Substitutions in a minibinder against the Ras-associating domain of diacylglycerol kinase theta

Target, the Ras-associating domain of human diacylglycerol kinase theta: AQEVLKIYPGWLKVGVAYVSVRVTPKSTARSVVLEVLPLLGRQAESPESFQLVEVAMGCRHVQRTMLMDEQPLLDRLQDIRQMSVRQVSQTRFYVAESRD

Starting binder, 88 residues: MSFEEKFEEIISRLSDDAEEFKKAMVEDLPLMAEVKDKIENGTITEKEYKKYEELHEKQEELIDKLSEIDGNGFLELADIVEEYLKNQ

Computed backbone of the complex, before any changes:
Amino acid sequence: AQEVLKIYPGWLKVGVAYVSVRVTPKSTARSVVLEVLPLLGRQAESPESFQLVEVAMGCRHVQRTMLMDEQPLLDRLQDIRQMSVRQVSQTRFYVAESRD
Amino acid sequence: MSFEEKFEEIISRLSDDAEEFKKAMVEDLPLMAEVKDKIENGTITEKEYKKYEELHEKQEELIDKLSEIDGNGFLELADIVEEYLKNQ
């Protein structure tokens, strides 16, 4: 199984709304960051300085989750769909610099 | 600065759809929270659930348009909504 996932660069890249990444059962948050950084021209930077962030807009609060590097993304997408079909449309995944 | 003013600032990027989006989001946020409570409590009616689906579809469409125009648009909207909800 494979899916196309939109990854939003936030402030990391000017002039690009998002990049599309093909995710497979082996895709993790770390592997997606590794695929995305070259597309943003940041291939020379340390991948450990970046993380994948899930932002979900709910009716009572906005939740921001820094995904663990090992998080399988297809599993996470399935979890979101099981909460609500509509929740997928109000969730976005961003590459951001890690906070330290 | 009011919730409505902040929405107007960010949604102006939607051009022709800005006023419609502002009305839907301003009127809809309290309703969406109430409907979610009813879903969780099992008290939702079919009419209420259908209204929830219509509102959600409209928001989904407009949020997608915002995200296509400006990749940070969703994050800005989320920040505004979060601030609004904290001030309830």

The site ran across the target's strands and onto neighbouring loops and a helix. Binder helix 3 covered target V55, M57, V62 and Y94, while acidic side chains from all three binder helices paired with target K6, R60, R64, R86 and R92. The structures were computed rather than measured, so every effect on binding is a prediction.

1. H56K, in helix 2 of the starting binder, left computed binding about the same. The histidine had rested against target R86, whereas the lysine hydrogen-bonded to target Q90, apparently an even exchange. The starting sequence remained the working design.

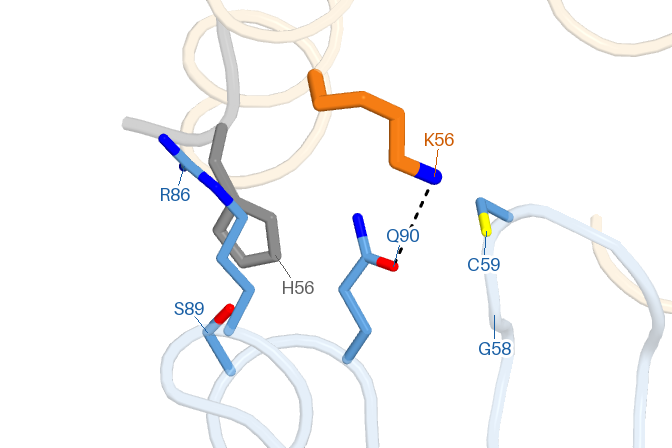
H56K with target C59, R86, S89 and Q90, showing the old side chain in gray, the new in orange and target residues in blue. These views use one predicted model apiece and draw its polar contacts as dashes; some don't hold up in repeat predictions, and the text doesn't count them.

2. D64R, in helix 2, brought no predicted gain or loss and was set aside. Reversing the charge reduced a salt bridge with target R92 to a glancing contact. Binder Y52 picked up a hydrogen bond to target R86, which may have compensated.

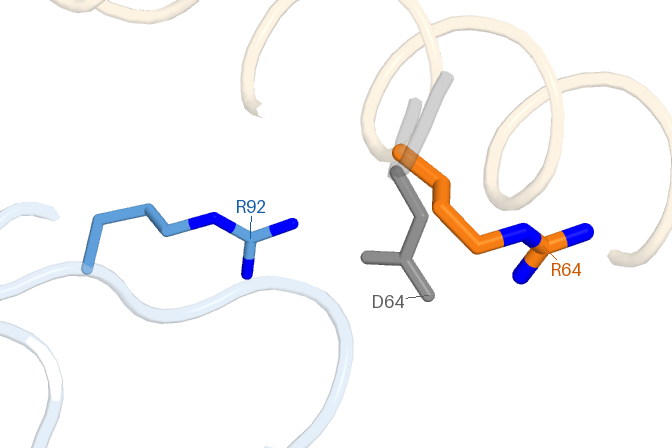
D64R beside target R92.

3. With M32L, in helix 1, the modelled interaction held steady, and methionine stayed. Both side chains only grazed target C59, so exchanging one hydrophobic group for another probably buried little new surface.

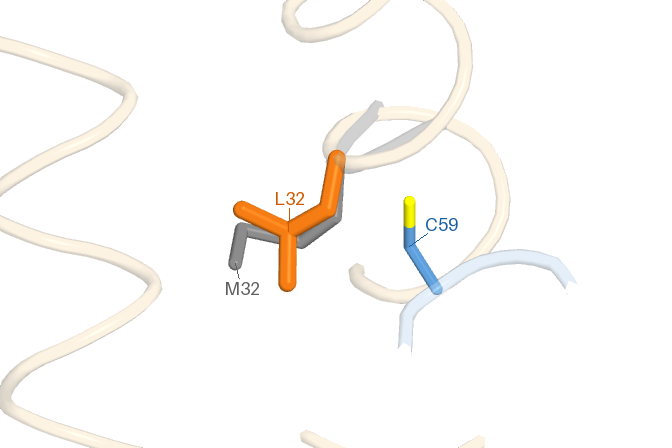
M32L beside target C59.

4. N72F, at the start of helix 3, was neutral in the calculation and was not kept. The ring retained asparagine's contact with target G10 and also reached W11. However, binder H56 and E60 let go of target R86, possibly cancelling any benefit.

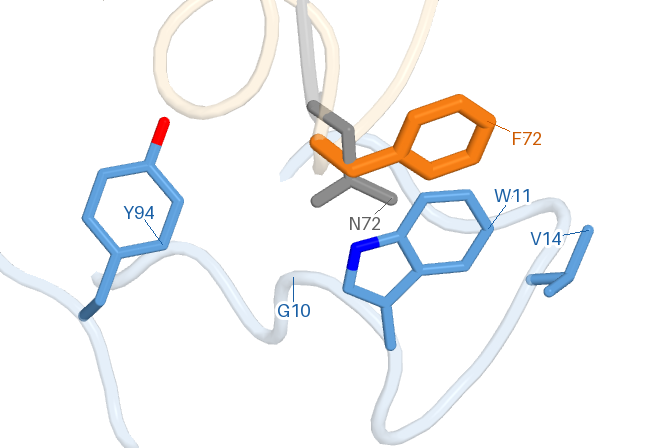
N72F with target G10, W11, V14 and Y94.

5. H56R was expected neither to help nor to hurt, so the working design stood. Arginine lay against target R86, as histidine had, and extended to Q90. The salt bridge to target R86 passed from binder E60 to E53, suggesting that contacts were mostly redistributed.

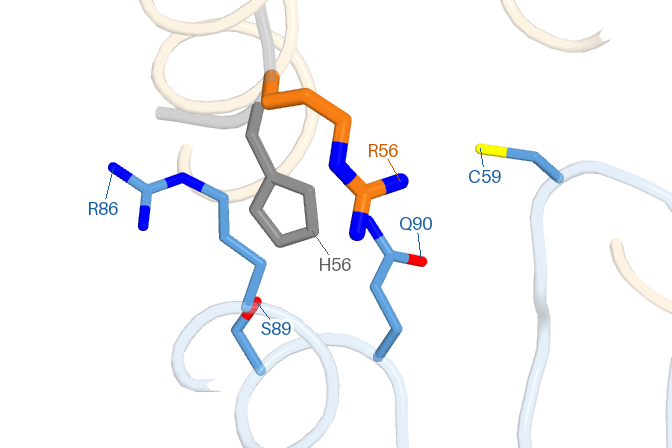
H56R with target C59, R86, S89 and Q90.

6. I63L, in helix 2, scarcely moved computed binding and was dropped. Isoleucine had only brushed target Q90 and R92; leucine settled against Q90, and its backbone hydrogen-bonded to R92. Loss of the salt bridge between binder E60 and target R86 may have offset the closer fit.

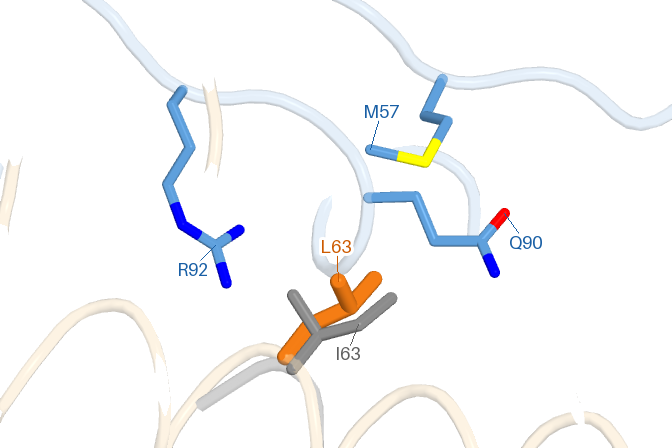
I63L with target M57, Q90 and R92.

7. The calculation was indifferent to L75R, in helix 3, and leucine was retained. Arginine gave up leucine's contact with target V55 but stayed against Y94, adding a hydrogen bond to it through the binder backbone. Its long aliphatic stem plausibly replaced part of the leucine.

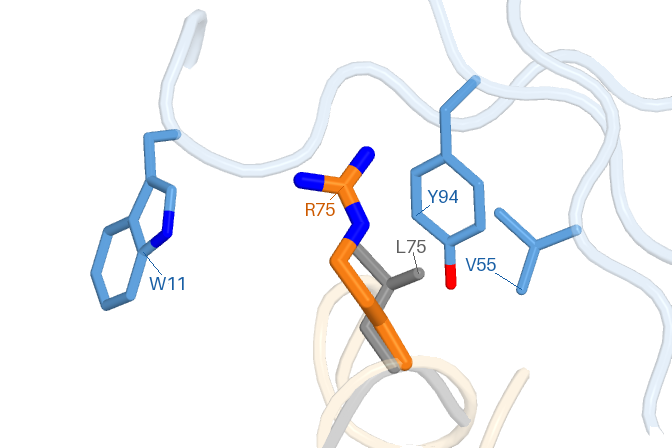
L75R with target W11, V55 and Y94.

8. F74N, in helix 3, weakened the modelled interaction and was discarded. Phenylalanine had nestled among target V55, M57, Q90 and R92, and with asparagine the binder could not be placed reliably. A small polar amide presumably could not replace a ring that joined the hydrophobic patch to the adjacent strand.

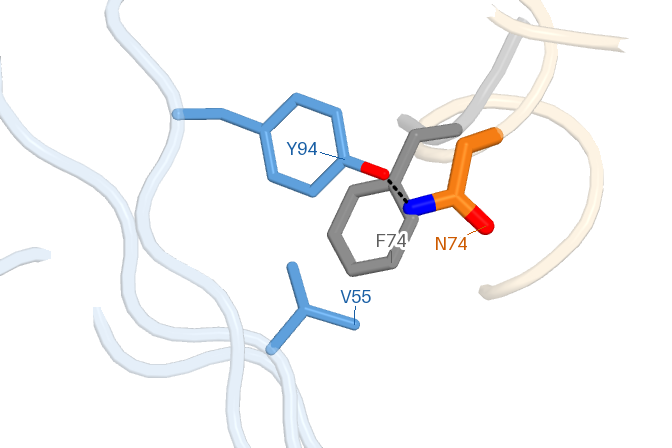
F74N with target V55 and Y94, the old binder superimposed on the new pose.

9. H56Y left predicted binding essentially unchanged and was not adopted. Tyrosine preserved the contact with target R86, hydrogen-bonded to its backbone and reached Q90. Binder F74 meanwhile lost touch with target Q90, so one ring may simply have taken over from another.

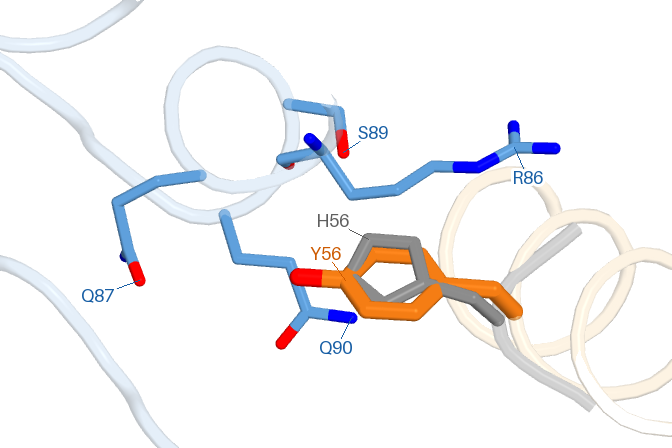
H56Y with target R86, Q87, S89 and Q90.

10. E57Y, in helix 2, produced a large predicted gain and became the working design. Glutamate had hardly reached target R86, whereas tyrosine lay against V85, a nonpolar side chain suited to an aromatic face. Elsewhere, binder M32 and K36 met target V88 and binder M25 met target M57, while binder H56 and E60 released target R86. Such widespread changes suggest that the binder resettled around the target's helix, so the gain may have involved more than the ring's own contact.

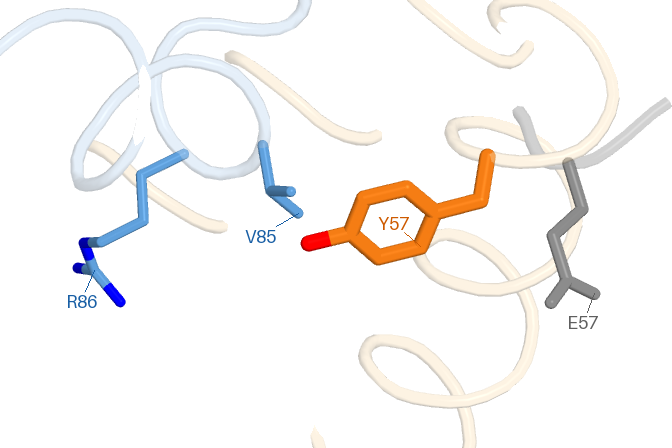
E57Y with target V85 and R86.

11. Adding L85F, near the end of helix 3, raised computed binding, and it was carried forward with E57Y. Leucine had touched target C59, R60 and H61; phenylalanine kept only C59 and R60. Binder A78 now met target V62, and binder E82 hydrogen-bonded to that valine's backbone. The broader side chain may have seated helix 3 better, although some contacts elsewhere disappeared.

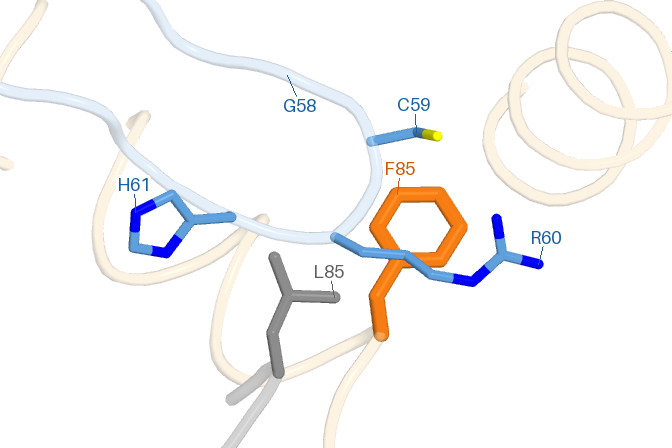
L85F with target G58, C59, R60 and H61.

12. E76D, in helix 3, was strongly disfavored by the calculation and was not kept. Glutamate had made no persistent contact with the target, yet the aspartate design had no dependable bound arrangement. The contacts do not explain this, though aspartate's lower helix propensity might have unsettled the helix carrying binder F74 and L75.

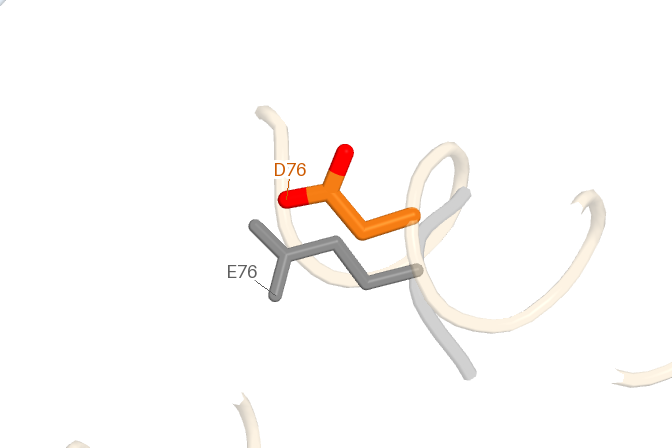
E76D, with no target residue near enough to draw.

13. With S67M, in helix 2, the modelled interaction got stronger, and the substitution joined the working design. Serine by now lay against target Y8, and methionine did the same, with no contacts changing elsewhere. The longer, sulfur-containing side chain may have covered the aromatic ring more fully.

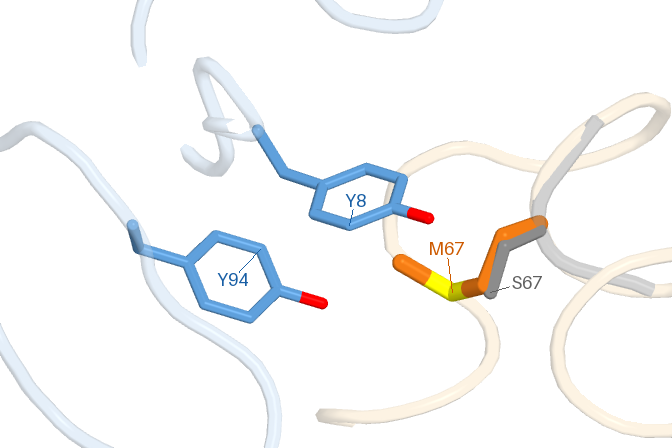
S67M with target Y8 and Y94.

14. Computed binding went down with E68F, in helix 2, so glutamate stayed. It had both leaned on target Y18 and hydrogen-bonded to it, whereas phenylalanine merely skimmed A17 and Y18. Removing the carboxylate probably cost a useful polar interaction, and binder Y52 also lost its hydrogen bond to the backbone of target V85.

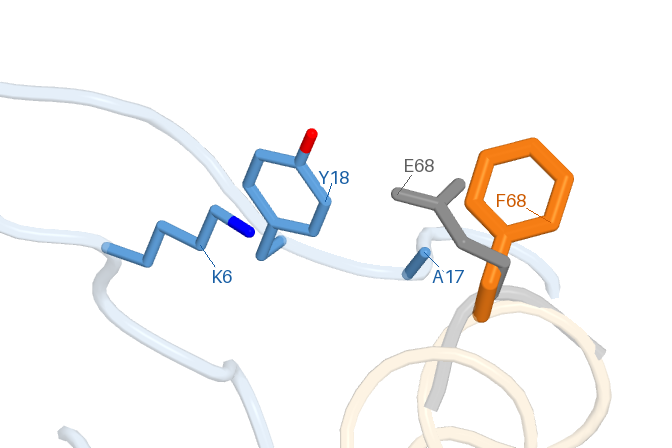
E68F with target K6, A17 and Y18.

15. I63W caused a large predicted loss and was discarded. In the working design, isoleucine fitted against target Q90 and R92; with tryptophan, no trustworthy placement emerged. Since leucine had been tolerated in the starting binder, the indole's bulk was a likely cause.

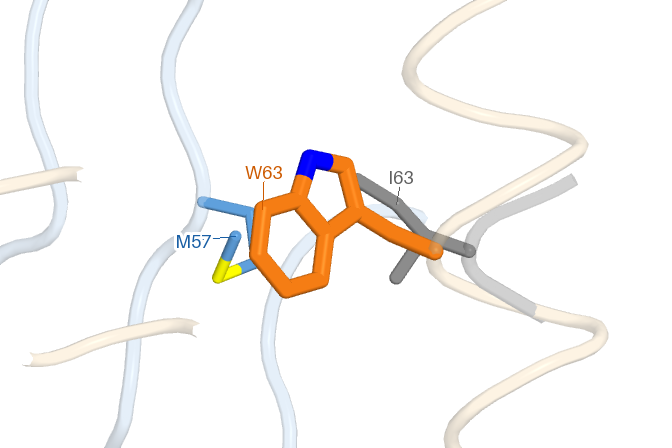
I63W with target M57, the old binder superimposed on the new pose.

16. H56Y, now made in the working design E57Y+S67M+L85F, again made little predicted difference and was left out. Histidine already touched target S84 and V85, with a hydrogen bond from its backbone to Q90. Tyrosine kept these and added hydrogen bonds to target S84 and the S89 backbone, plus packing against S89 and Q90. Binder E53, I63 and F74 lost contact with target V85, R92 and T91 respectively, perhaps balancing the additions.

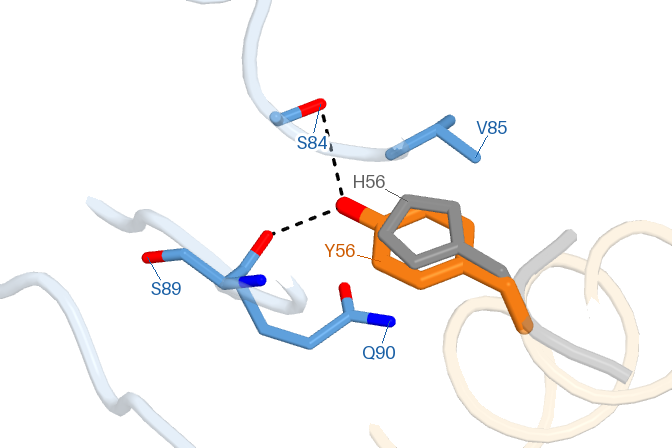
H56Y with target S84, V85, S89 and Q90.

The best design was E57Y+S67M+L85F, with a confidently modelled interface and a large predicted gain over the start: MSFEEKFEEIISRLSDDAEEFKKAMVEDLPLMAEVKDKIENGTITEKEYKKYEELHYKQEELIDKLMEIDGNGFLELADIVEEYFKNQ

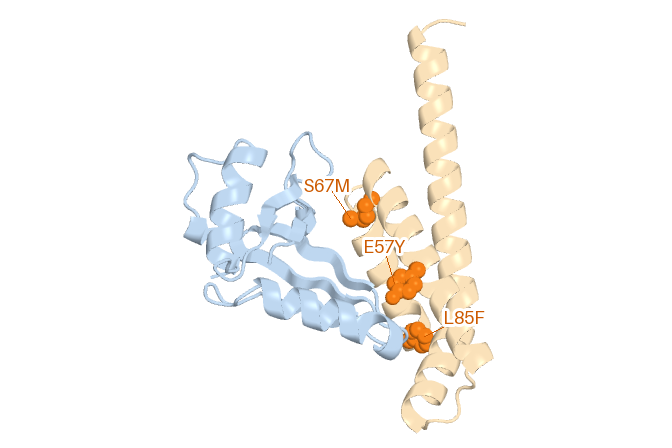
The whole final complex, with the target in pale blue, the binder in pale orange and the side chains of E57Y+S67M+L85F as orange spheres.

Against this target, the predictions favored extending nonpolar contact outward from a hydrophobic centre. That centre was binder F74, with L75, L77, A78 and V81, lying over target V55, M57, V62 and Y94. Around it, the calculation preferred tyrosine at binder position 57 against target V85, the largest gain, along with phenylalanine at binder 85 against target C59 and R60, and methionine at binder 67 against target Y8. It also preferred a hydrogen-bonding glutamate to phenylalanine at binder 68, facing target Y18. Binder D37, D64, D79 and E82 supplied salt bridges to target arginines, although only D64 was varied, and reversing its charge in the starting binder was neutral.

The predictions argued against a small polar residue at binder position 74, a very bulky one at 63, and aspartate at 76, even though that position had no steady target contact. Extra contacts alone were not enough: changes at binder positions 56 and 72 made new ones while others lapsed, and computed binding stayed level.